User: The target is UPF0102 protein CKL_1410 from Clostridium kluyveri: MHSFNKDIGSLGEDIAKNYLNQIGYTVLERNFRCKVGEIDIIGKDGDYICFIEVKSRYGKLYGNPCESVNYPKRLKIYKAANIYMLRKKLFKFNFRFDVIEIIFNTYNDVPSIKLIKDAFQI

The starting nanobody, numbered sequentially, is: QVQLVESGGGLVQPGGRLRLSCAASGFTFDNVSMQWYRQSPGTERELVAAIIWNGRVLDYGDSVKGRFTISRDNAKTTVYLEMNSLKPEDTATYYCSALANRRFYWGRGTQVTVSS

Modelled complex:
């Protein structure tokens, strides 16, 4: 039996993708990896290329607030984003970093979704 | 403010060579990828070469591979383009670029003209 954390990680990414599409993002790529880092979801929101960190967890309605991405992680994401922008030749776009939190509960199948646009910078 | 200042362009004969320099300021150079692009009138800007923060070359344009070399000196916050075996089709305005903060930043460009 797979652990709940492993299951909710993959499920959370699927939910995040669907939610982002629903609110007007275009999802360009998932699970981008390079030597310097990785990015969960890459999307487009208007003139922005958005590098999106997905956080999945169980929680209560009054659970802990979404923890910020620590600096070492932010730098890895930033460097991976640099590689993506260059490889895809996206020189006419701005970019930003978003965080989306998927919060599952034990009562039903409807998670809470919190999207933080422009959640961090380097 | 981010500043990128290119130099080293000029008129050169076919088969000749030039070295372009780009002095950078206004950002943490060591964390940033740097690039050279070029553009001729009536064309889109095209990638010439890209180099990431640790000096690893990420890419060269197909038309310049083997003839051009990108390098960087992080202590001098400068990126270079060594251009050998120049051809008339290399005639263009060459732009230094940095992928910093939230966008690509561009220099004003330096003209390279290759003609007999």

Reply: All structures and binding effects here are computed predictions, not experimental measurements.

User: The first step changes binder phenylalanine 104 to leucine, in CDR3. What happens?

Reply: Phe104 rests against a hydrophobic target patch of Met85, Leu86, Leu90 and Phe91. With leucine, computed binding goes down, so the start remains the running best. No reliable pose emerges, leaving the cause unclear.

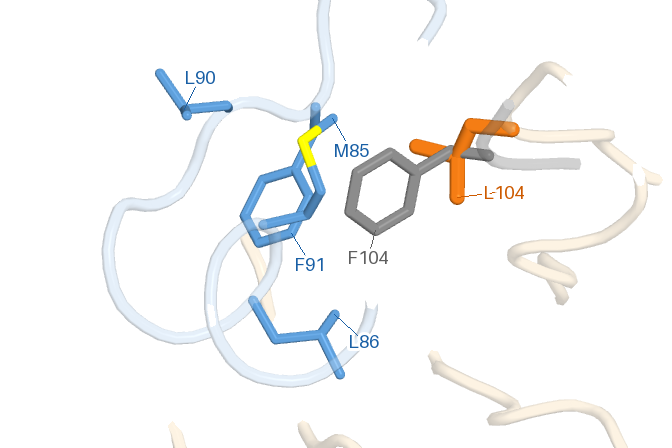
Phenylalanine 104 to leucine, with the old side chain gray, the new one orange, and target Met85, Leu86, Leu90 and Phe91 blue. Only one of the repeated predictions is pictured each time, with dashes for its possible hydrogen bonds; the text follows the consensus of the predictions, so the two can differ.

User: What about arginine 102 to methionine, in the same loop?

Reply: Arg102 has a backbone-to-backbone hydrogen bond with target Phe95 and a salt bridge to Asp118. The replacement ranks about the same and is not kept. Methionine lies against target Phe51, Tyr78, Met85, Phe95 and Phe97, while binder Ser33 loses its bond to Asn82 and binder Leu99 leaves Phe95. New packing may offset the lost interactions.

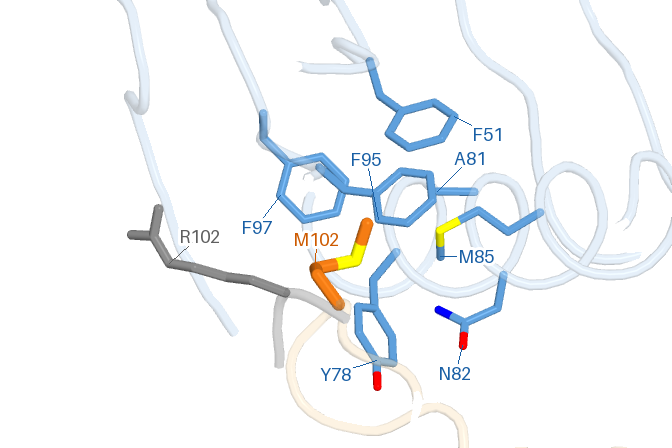
Arginine 102 to methionine, near target Phe51, Tyr78, Met85, Phe95 and Phe97.

User: And serine 33 to aspartate, in CDR1?

Reply: Ser33 hydrogen-bonds to Asn82 on a target helix. The variant ranks lower and is dropped. Its pose is uncertain, but burying a charge here may be costly.

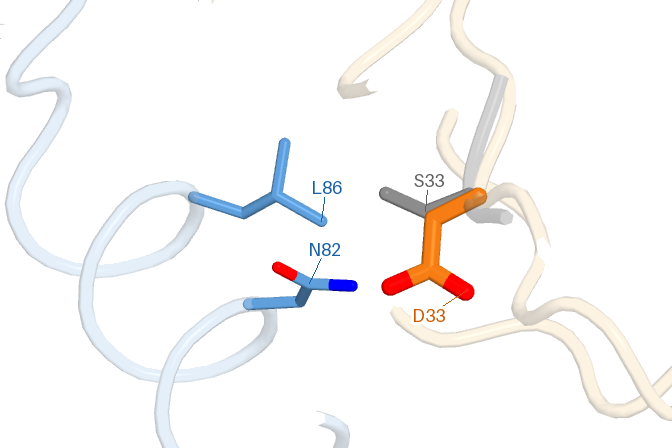
Serine 33 to aspartate, beside target Asn82 and Leu86.

User: How do isoleucine 52 to alanine and arginine 56 to lysine fare together, in CDR2?

Reply: Ile52 grazes target Ile83, and Arg56 sits near the similarly positive target Lys35. The pair scores below the running best. Lysine retains the charge, but without a dependable pose or separate tests, neither replacement can be blamed.

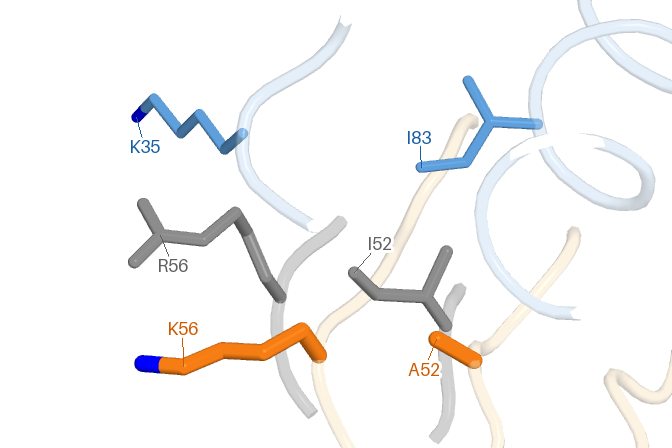
Isoleucine 52 to alanine and arginine 56 to lysine, with target Lys35 and Ile83.

User: What does phenylalanine 104 to asparagine do?

Reply: It removes the ring from the target's hydrophobic patch. This is predicted to be harmless, though it is not carried forward. Asparagine only brushes target Phe91, while binder framework Tyr37 gains packing there, perhaps compensating.

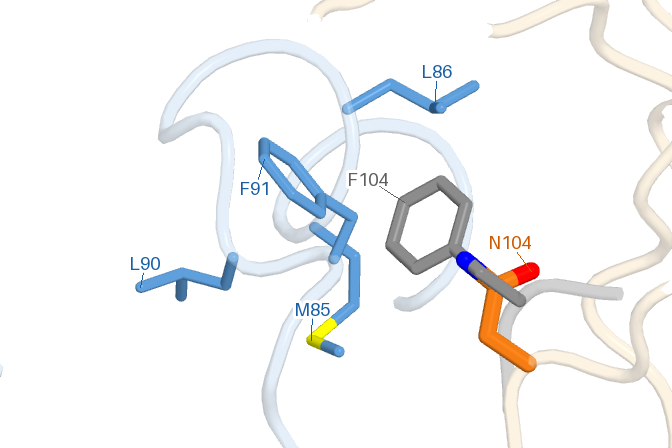
Phenylalanine 104 to asparagine, with target Met85, Leu86, Leu90 and Phe91.

User: And arginine 102 to glycine?

Reply: Arg102 holds target Phe95 through its backbone and Asp118 through its charge. Computed binding is about unchanged, and arginine stays. Glycine keeps the backbone bond without the salt bridge, suggesting that the charge pair contributes little.

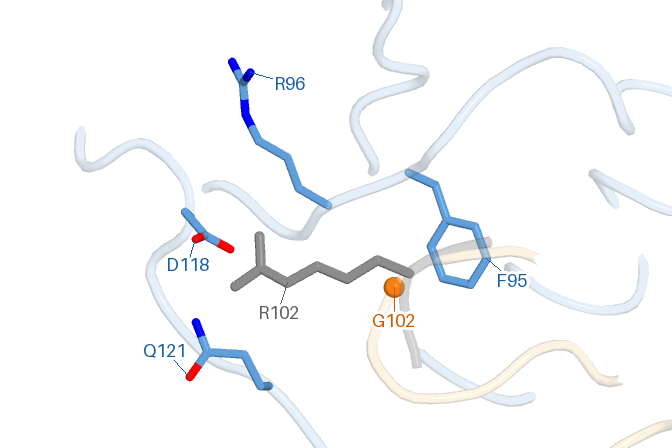
Arginine 102 to glycine, near target Phe95 and Asp118.

User: What about arginine 56 to glutamine?

Reply: Arg56 places its positive charge near target Lys35. The variant ranks higher and becomes the running best. Gln56 hydrogen-bonds to target Lys79, and binder Tyr37 gains contact with target Phe91. A neutral amide probably suits this lysine-bearing surface because it accepts a hydrogen bond without being repelled.

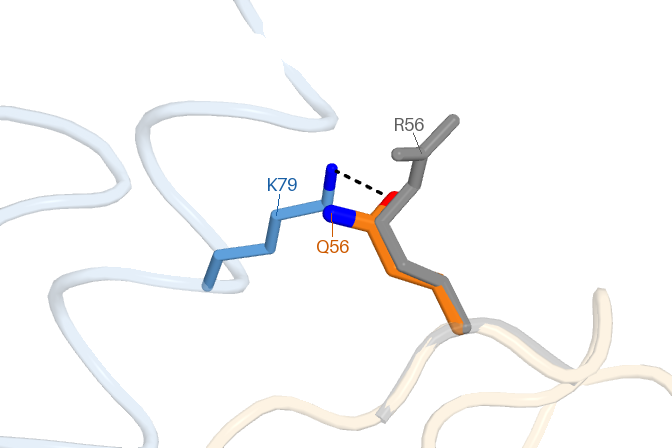
Arginine 56 to glutamine beside target Lys79, with the old binder overlaid on the new pose.

User: With Gln56 in place, what does serine 33 to threonine do?

Reply: Serine's partner has been target Asn82. Computed binding goes up sharply, and threonine is kept. Thr33 bonds to target Asn82 and, through both backbone and side chain, to Tyr78. Binder Tyr37 adds a bond to the target's Leu86 backbone, and binder Gln56 settles against Lys79. The extra methyl group may orient the hydroxyl and help seat the nanobody along the helix.

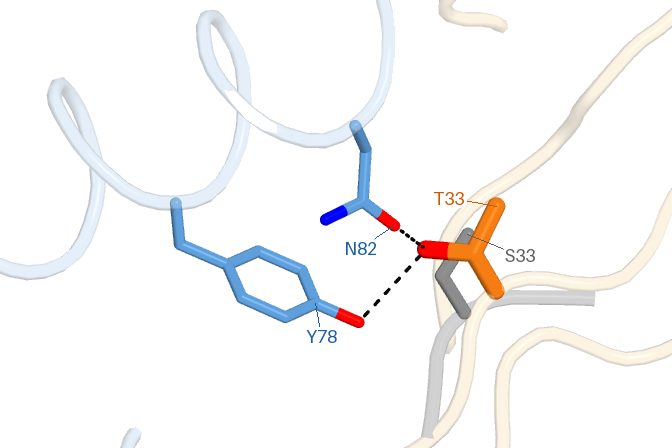
Serine 33 to threonine, with target Tyr78 and Asn82.

User: Next come threonine 33 to aspartate and phenylalanine 104 to arginine. How do they rank?

Reply: Thr33 bonds to target Tyr78 and Asn82, while binder Phe104 covers the hydrophobic patch. The pair ranks far below the running best. No trustworthy pose results; either new charge could be hard to bury.

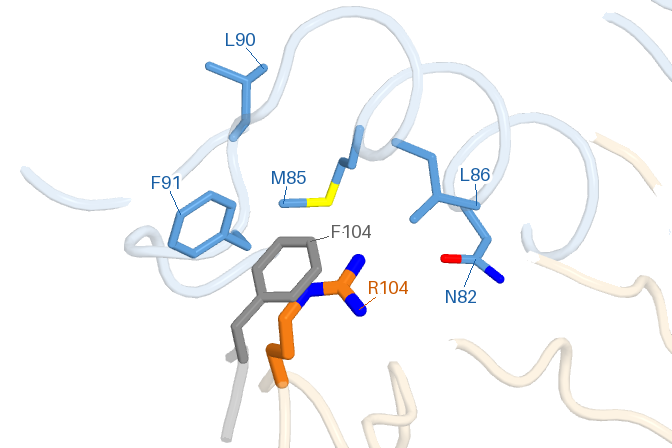
Phenylalanine 104 to arginine, near target Met85, Leu86, Leu90 and Phe91.

User: What about glutamine 35 to tryptophan with glutamine 56 to tryptophan?

Reply: Gln35, in CDR1, touches target Leu86, and binder Gln56 bonds to and leans on target Lys79. This design is predicted to bind much more weakly and is discarded. It cannot be placed reliably. Two bulky rings may crowd the interface, though their effects cannot be separated.

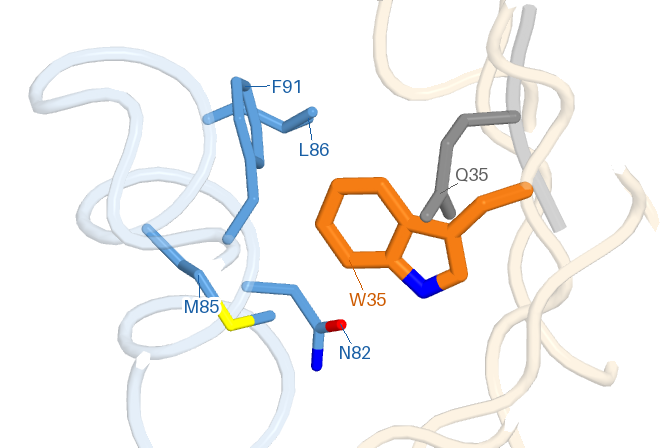
Glutamine 35 to tryptophan, with target Asn82, Met85, Leu86 and Phe91.

User: And leucine 58 to phenylalanine with arginine 102 to phenylalanine?

Reply: Leu58, in CDR2, contacts target Lys79 and Ile83; binder Arg102 holds target Phe95 and Asp118. The combination scores far below the running best. Phe58 meets target Ile83, Leu86 and Arg87, and binder Phe102 meets target Tyr78, Met85, Phe95 and Phe97. However, binder Thr33 loses its hydrogen bonds, which the new packing apparently cannot replace.

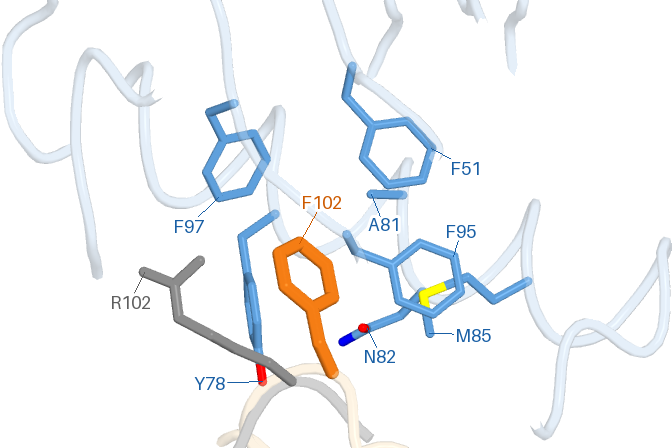
Arginine 102 to phenylalanine near target Tyr78, Met85, Phe95 and Phe97, with the old binder overlaid on the new pose.

User: How about leucine 58 to tyrosine and aspartate 59 to glutamate?

Reply: Leu58 lies against target Lys79 and Ile83, and its neighbor Asp59 forms a salt bridge with target Arg87. Computed binding goes down steeply, so neither is kept. Tyr58 shifts to target Leu86, and binder Glu59 finds no stable partner. Framework Tyr37, Arg45 and Leu47 also lose interactions with target Leu86 or Lys89, suggesting that the longer side chains together displace the binder.

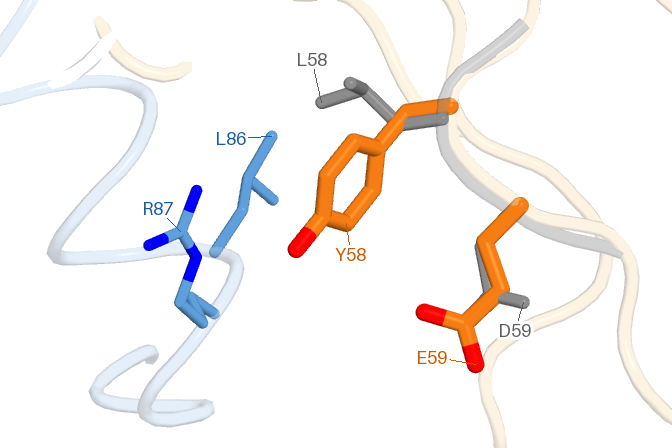
Leucine 58 to tyrosine and aspartate 59 to glutamate near target Leu86 and Arg87, with the old binder overlaid on the new pose.

User: What does phenylalanine 104 to tyrosine do?

Reply: Phe104 covers target Met85, Leu86, Leu90 and Phe91. Adding a hydroxyl is predicted to be very harmful, and phenylalanine stays. Tyrosine retains that packing and even bonds to the backbones of Met85 and Leu86, so the contacts do not explain the loss.

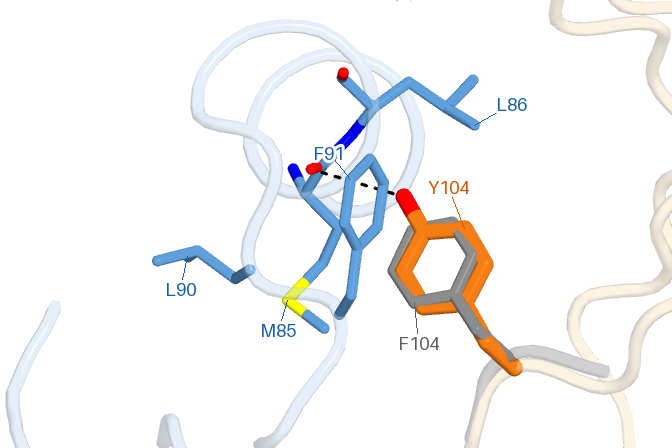
Phenylalanine 104 to tyrosine, with target Met85, Leu86, Leu90 and Phe91.

User: And glutamine 35 to methionine?

Reply: Gln35 rests on target Leu86. Methionine ranks lower and is set aside. It still touches Leu86, but binder Leu47 and Leu99 no longer do, so it may disturb the shared fit around that residue.

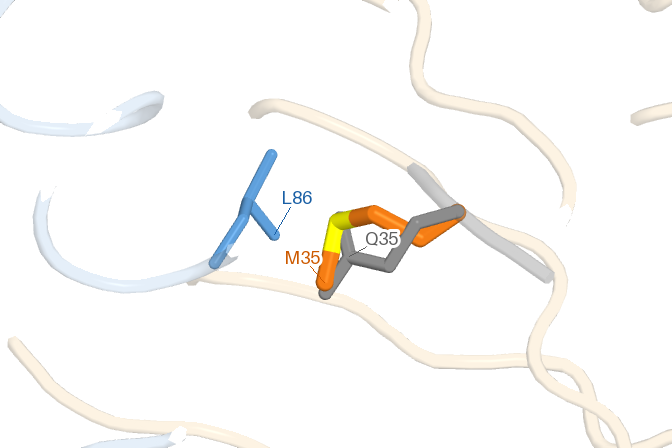
Glutamine 35 to methionine, beside target Leu86.

User: What happens with phenylalanine 104 to asparagine on the current running best?

Reply: Phe104 still occupies the target's hydrophobic patch. This time the replacement ranks far lower and is rejected, with no convincing pose. It is neutral in the starting design, so the arrangement with binder Thr33 and Gln56 may depend more on the ring.

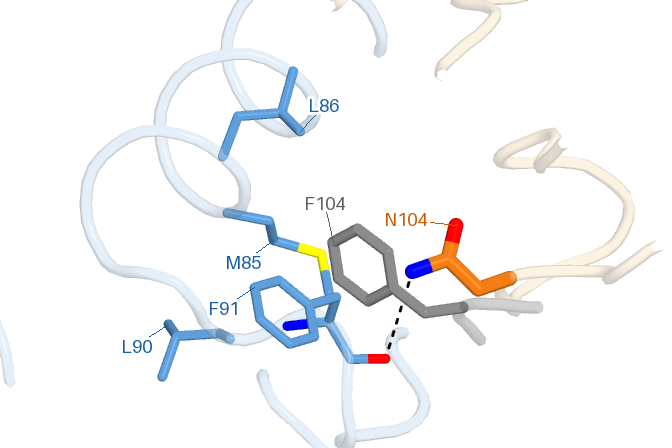
Phenylalanine 104 to asparagine, near target Met85, Leu86, Leu90 and Phe91.

User: What about leucine 99 to phenylalanine, in CDR3?

Reply: Leu99 sits against target Asn82 and Leu86. The variant is predicted to bind far more weakly, so leucine remains. Phe99 reaches target Tyr78, Asn82, Met85 and Phe95, but binder Tyr37 and Arg45 lose their hydrogen bonds to target Leu86 and Lys89. The larger side chain may pry the framework away.

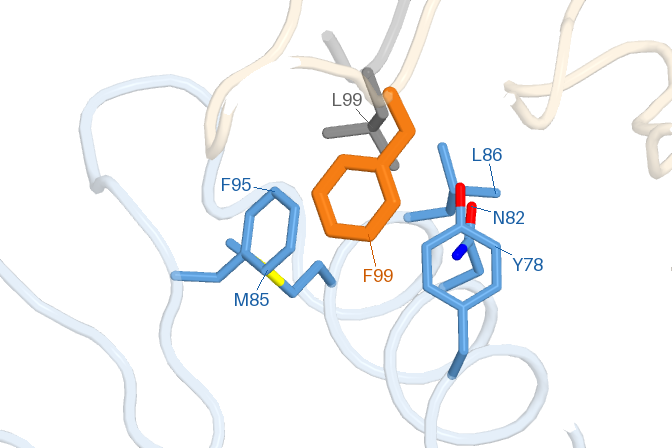
Leucine 99 to phenylalanine, with target Tyr78, Asn82, Met85, Leu86 and Phe95.

User: How do tryptophan 53 to phenylalanine and arginine 102 to glutamine fare?

Reply: Trp53, in CDR2, contacts target Leu75, Tyr78 and Ile122; binder Arg102 holds target Phe95 and Asp118. The pair scores above the running best and takes its place. Phe53 keeps the same partners, while Gln102 preserves the backbone bond and hydrogen-bonds to Asp118. Binder Ile52 and Leu58 gain packing on target Tyr78 and Asn82, respectively. Smaller side chains may allow a closer fit, but neither earns the credit alone.

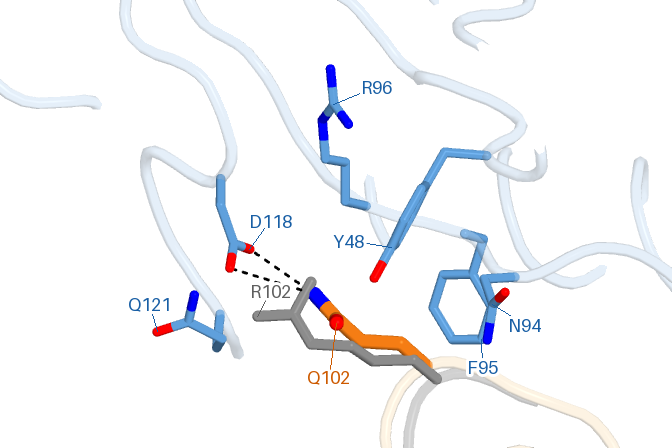
Arginine 102 to glutamine, near target Phe95 and Asp118.

User: From there, what does phenylalanine 53 to isoleucine do?

Reply: Phe53 lies on target Leu75, Tyr78 and Ile122. Computed binding goes down, and the ring is retained. Isoleucine only skims target Tyr71 and Leu75. Binder Thr33 loses its bonds to target Tyr78, although binder Asn31 gains one. An aromatic ring probably fills this site better than a short, branched chain.

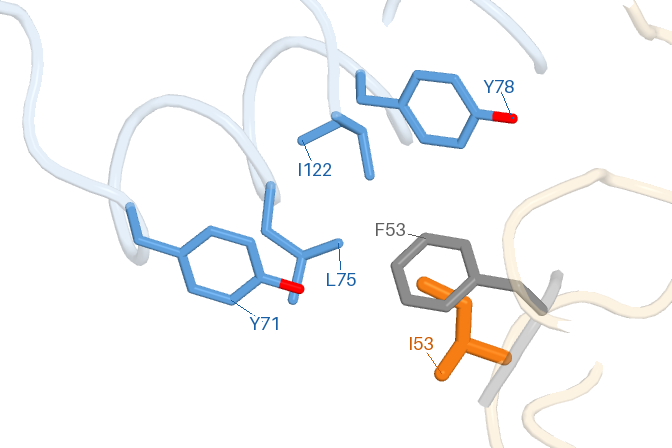
Phenylalanine 53 to isoleucine, with target Tyr71, Leu75, Tyr78 and Ile122.

User: And leucine 58 to isoleucine with phenylalanine 104 to leucine?

Reply: Leu58 touches target Lys79, Asn82 and Ile83, and binder Phe104 spans the hydrophobic patch. The pair ranks far lower and is dropped. Ile58 misses target Asn82, binder Leu104 reaches only target Phe91, and binder Thr33 loses its backbone bond to target Tyr78. Thinner packing is a plausible cause, though each replacement's share is unknown.

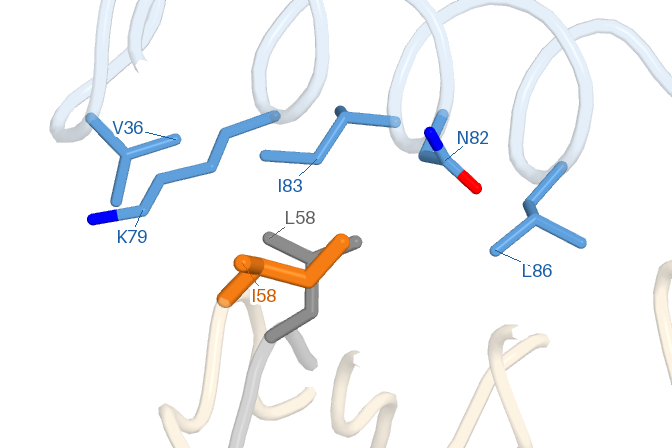
Leucine 58 to isoleucine, near target Lys79, Asn82 and Ile83.

User: Which design is best overall, and what does this target want?

Reply: The best carries serine 33 to threonine, tryptophan 53 to phenylalanine, arginine 56 to glutamine and arginine 102 to glutamine. It has a confidently modelled interface and is predicted to bind much more tightly than the start.

Its sequence is: QVQLVESGGGLVQPGGRLRLSCAASGFTFDNVTMQWYRQSPGTERELVAAIIFNGQVLDYGDSVKGRFTISRDNAKTTVYLEMNSLKPEDTATYYCSALANQRFYWGRGTQVTVSS

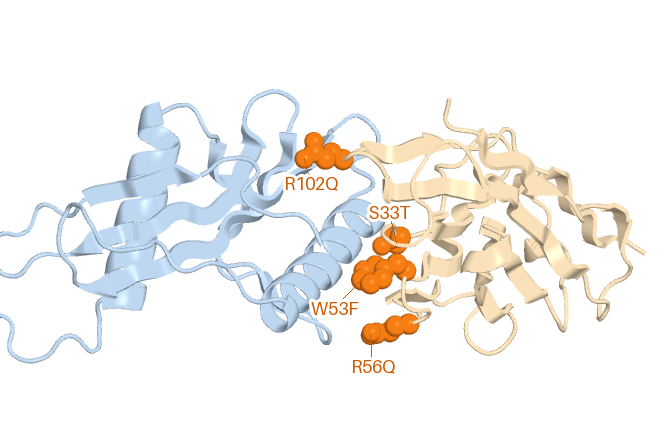
The whole final complex, with the target pale blue, the binder pale orange and side chains that differ from the start as orange spheres.

Along the target helix, the predictions favor neutral hydrogen-bonding side chains: threonine at binder position 33 for target Tyr78 and Asn82, and glutamine at 56 for target Lys79. They also favor an aromatic ring at 53 for target Leu75, Tyr78 and Ile122, and phenylalanine at 104 for target Met85, Leu86, Leu90 and Phe91. Binder position 102 is more tolerant, pairing its backbone with target Phe95 without needing a charge.

Binder Gln35, Leu58, Asp59 and Leu99 appear best retained, along with the framework contacts to target Leu86, Lys89 and Phe91. The predictions disfavor aspartate at 33, positive charge at 56 and extra bulk at 35 or 99, and they warn against new packing that costs the hydrogen bonds of binder Thr33 or the framework.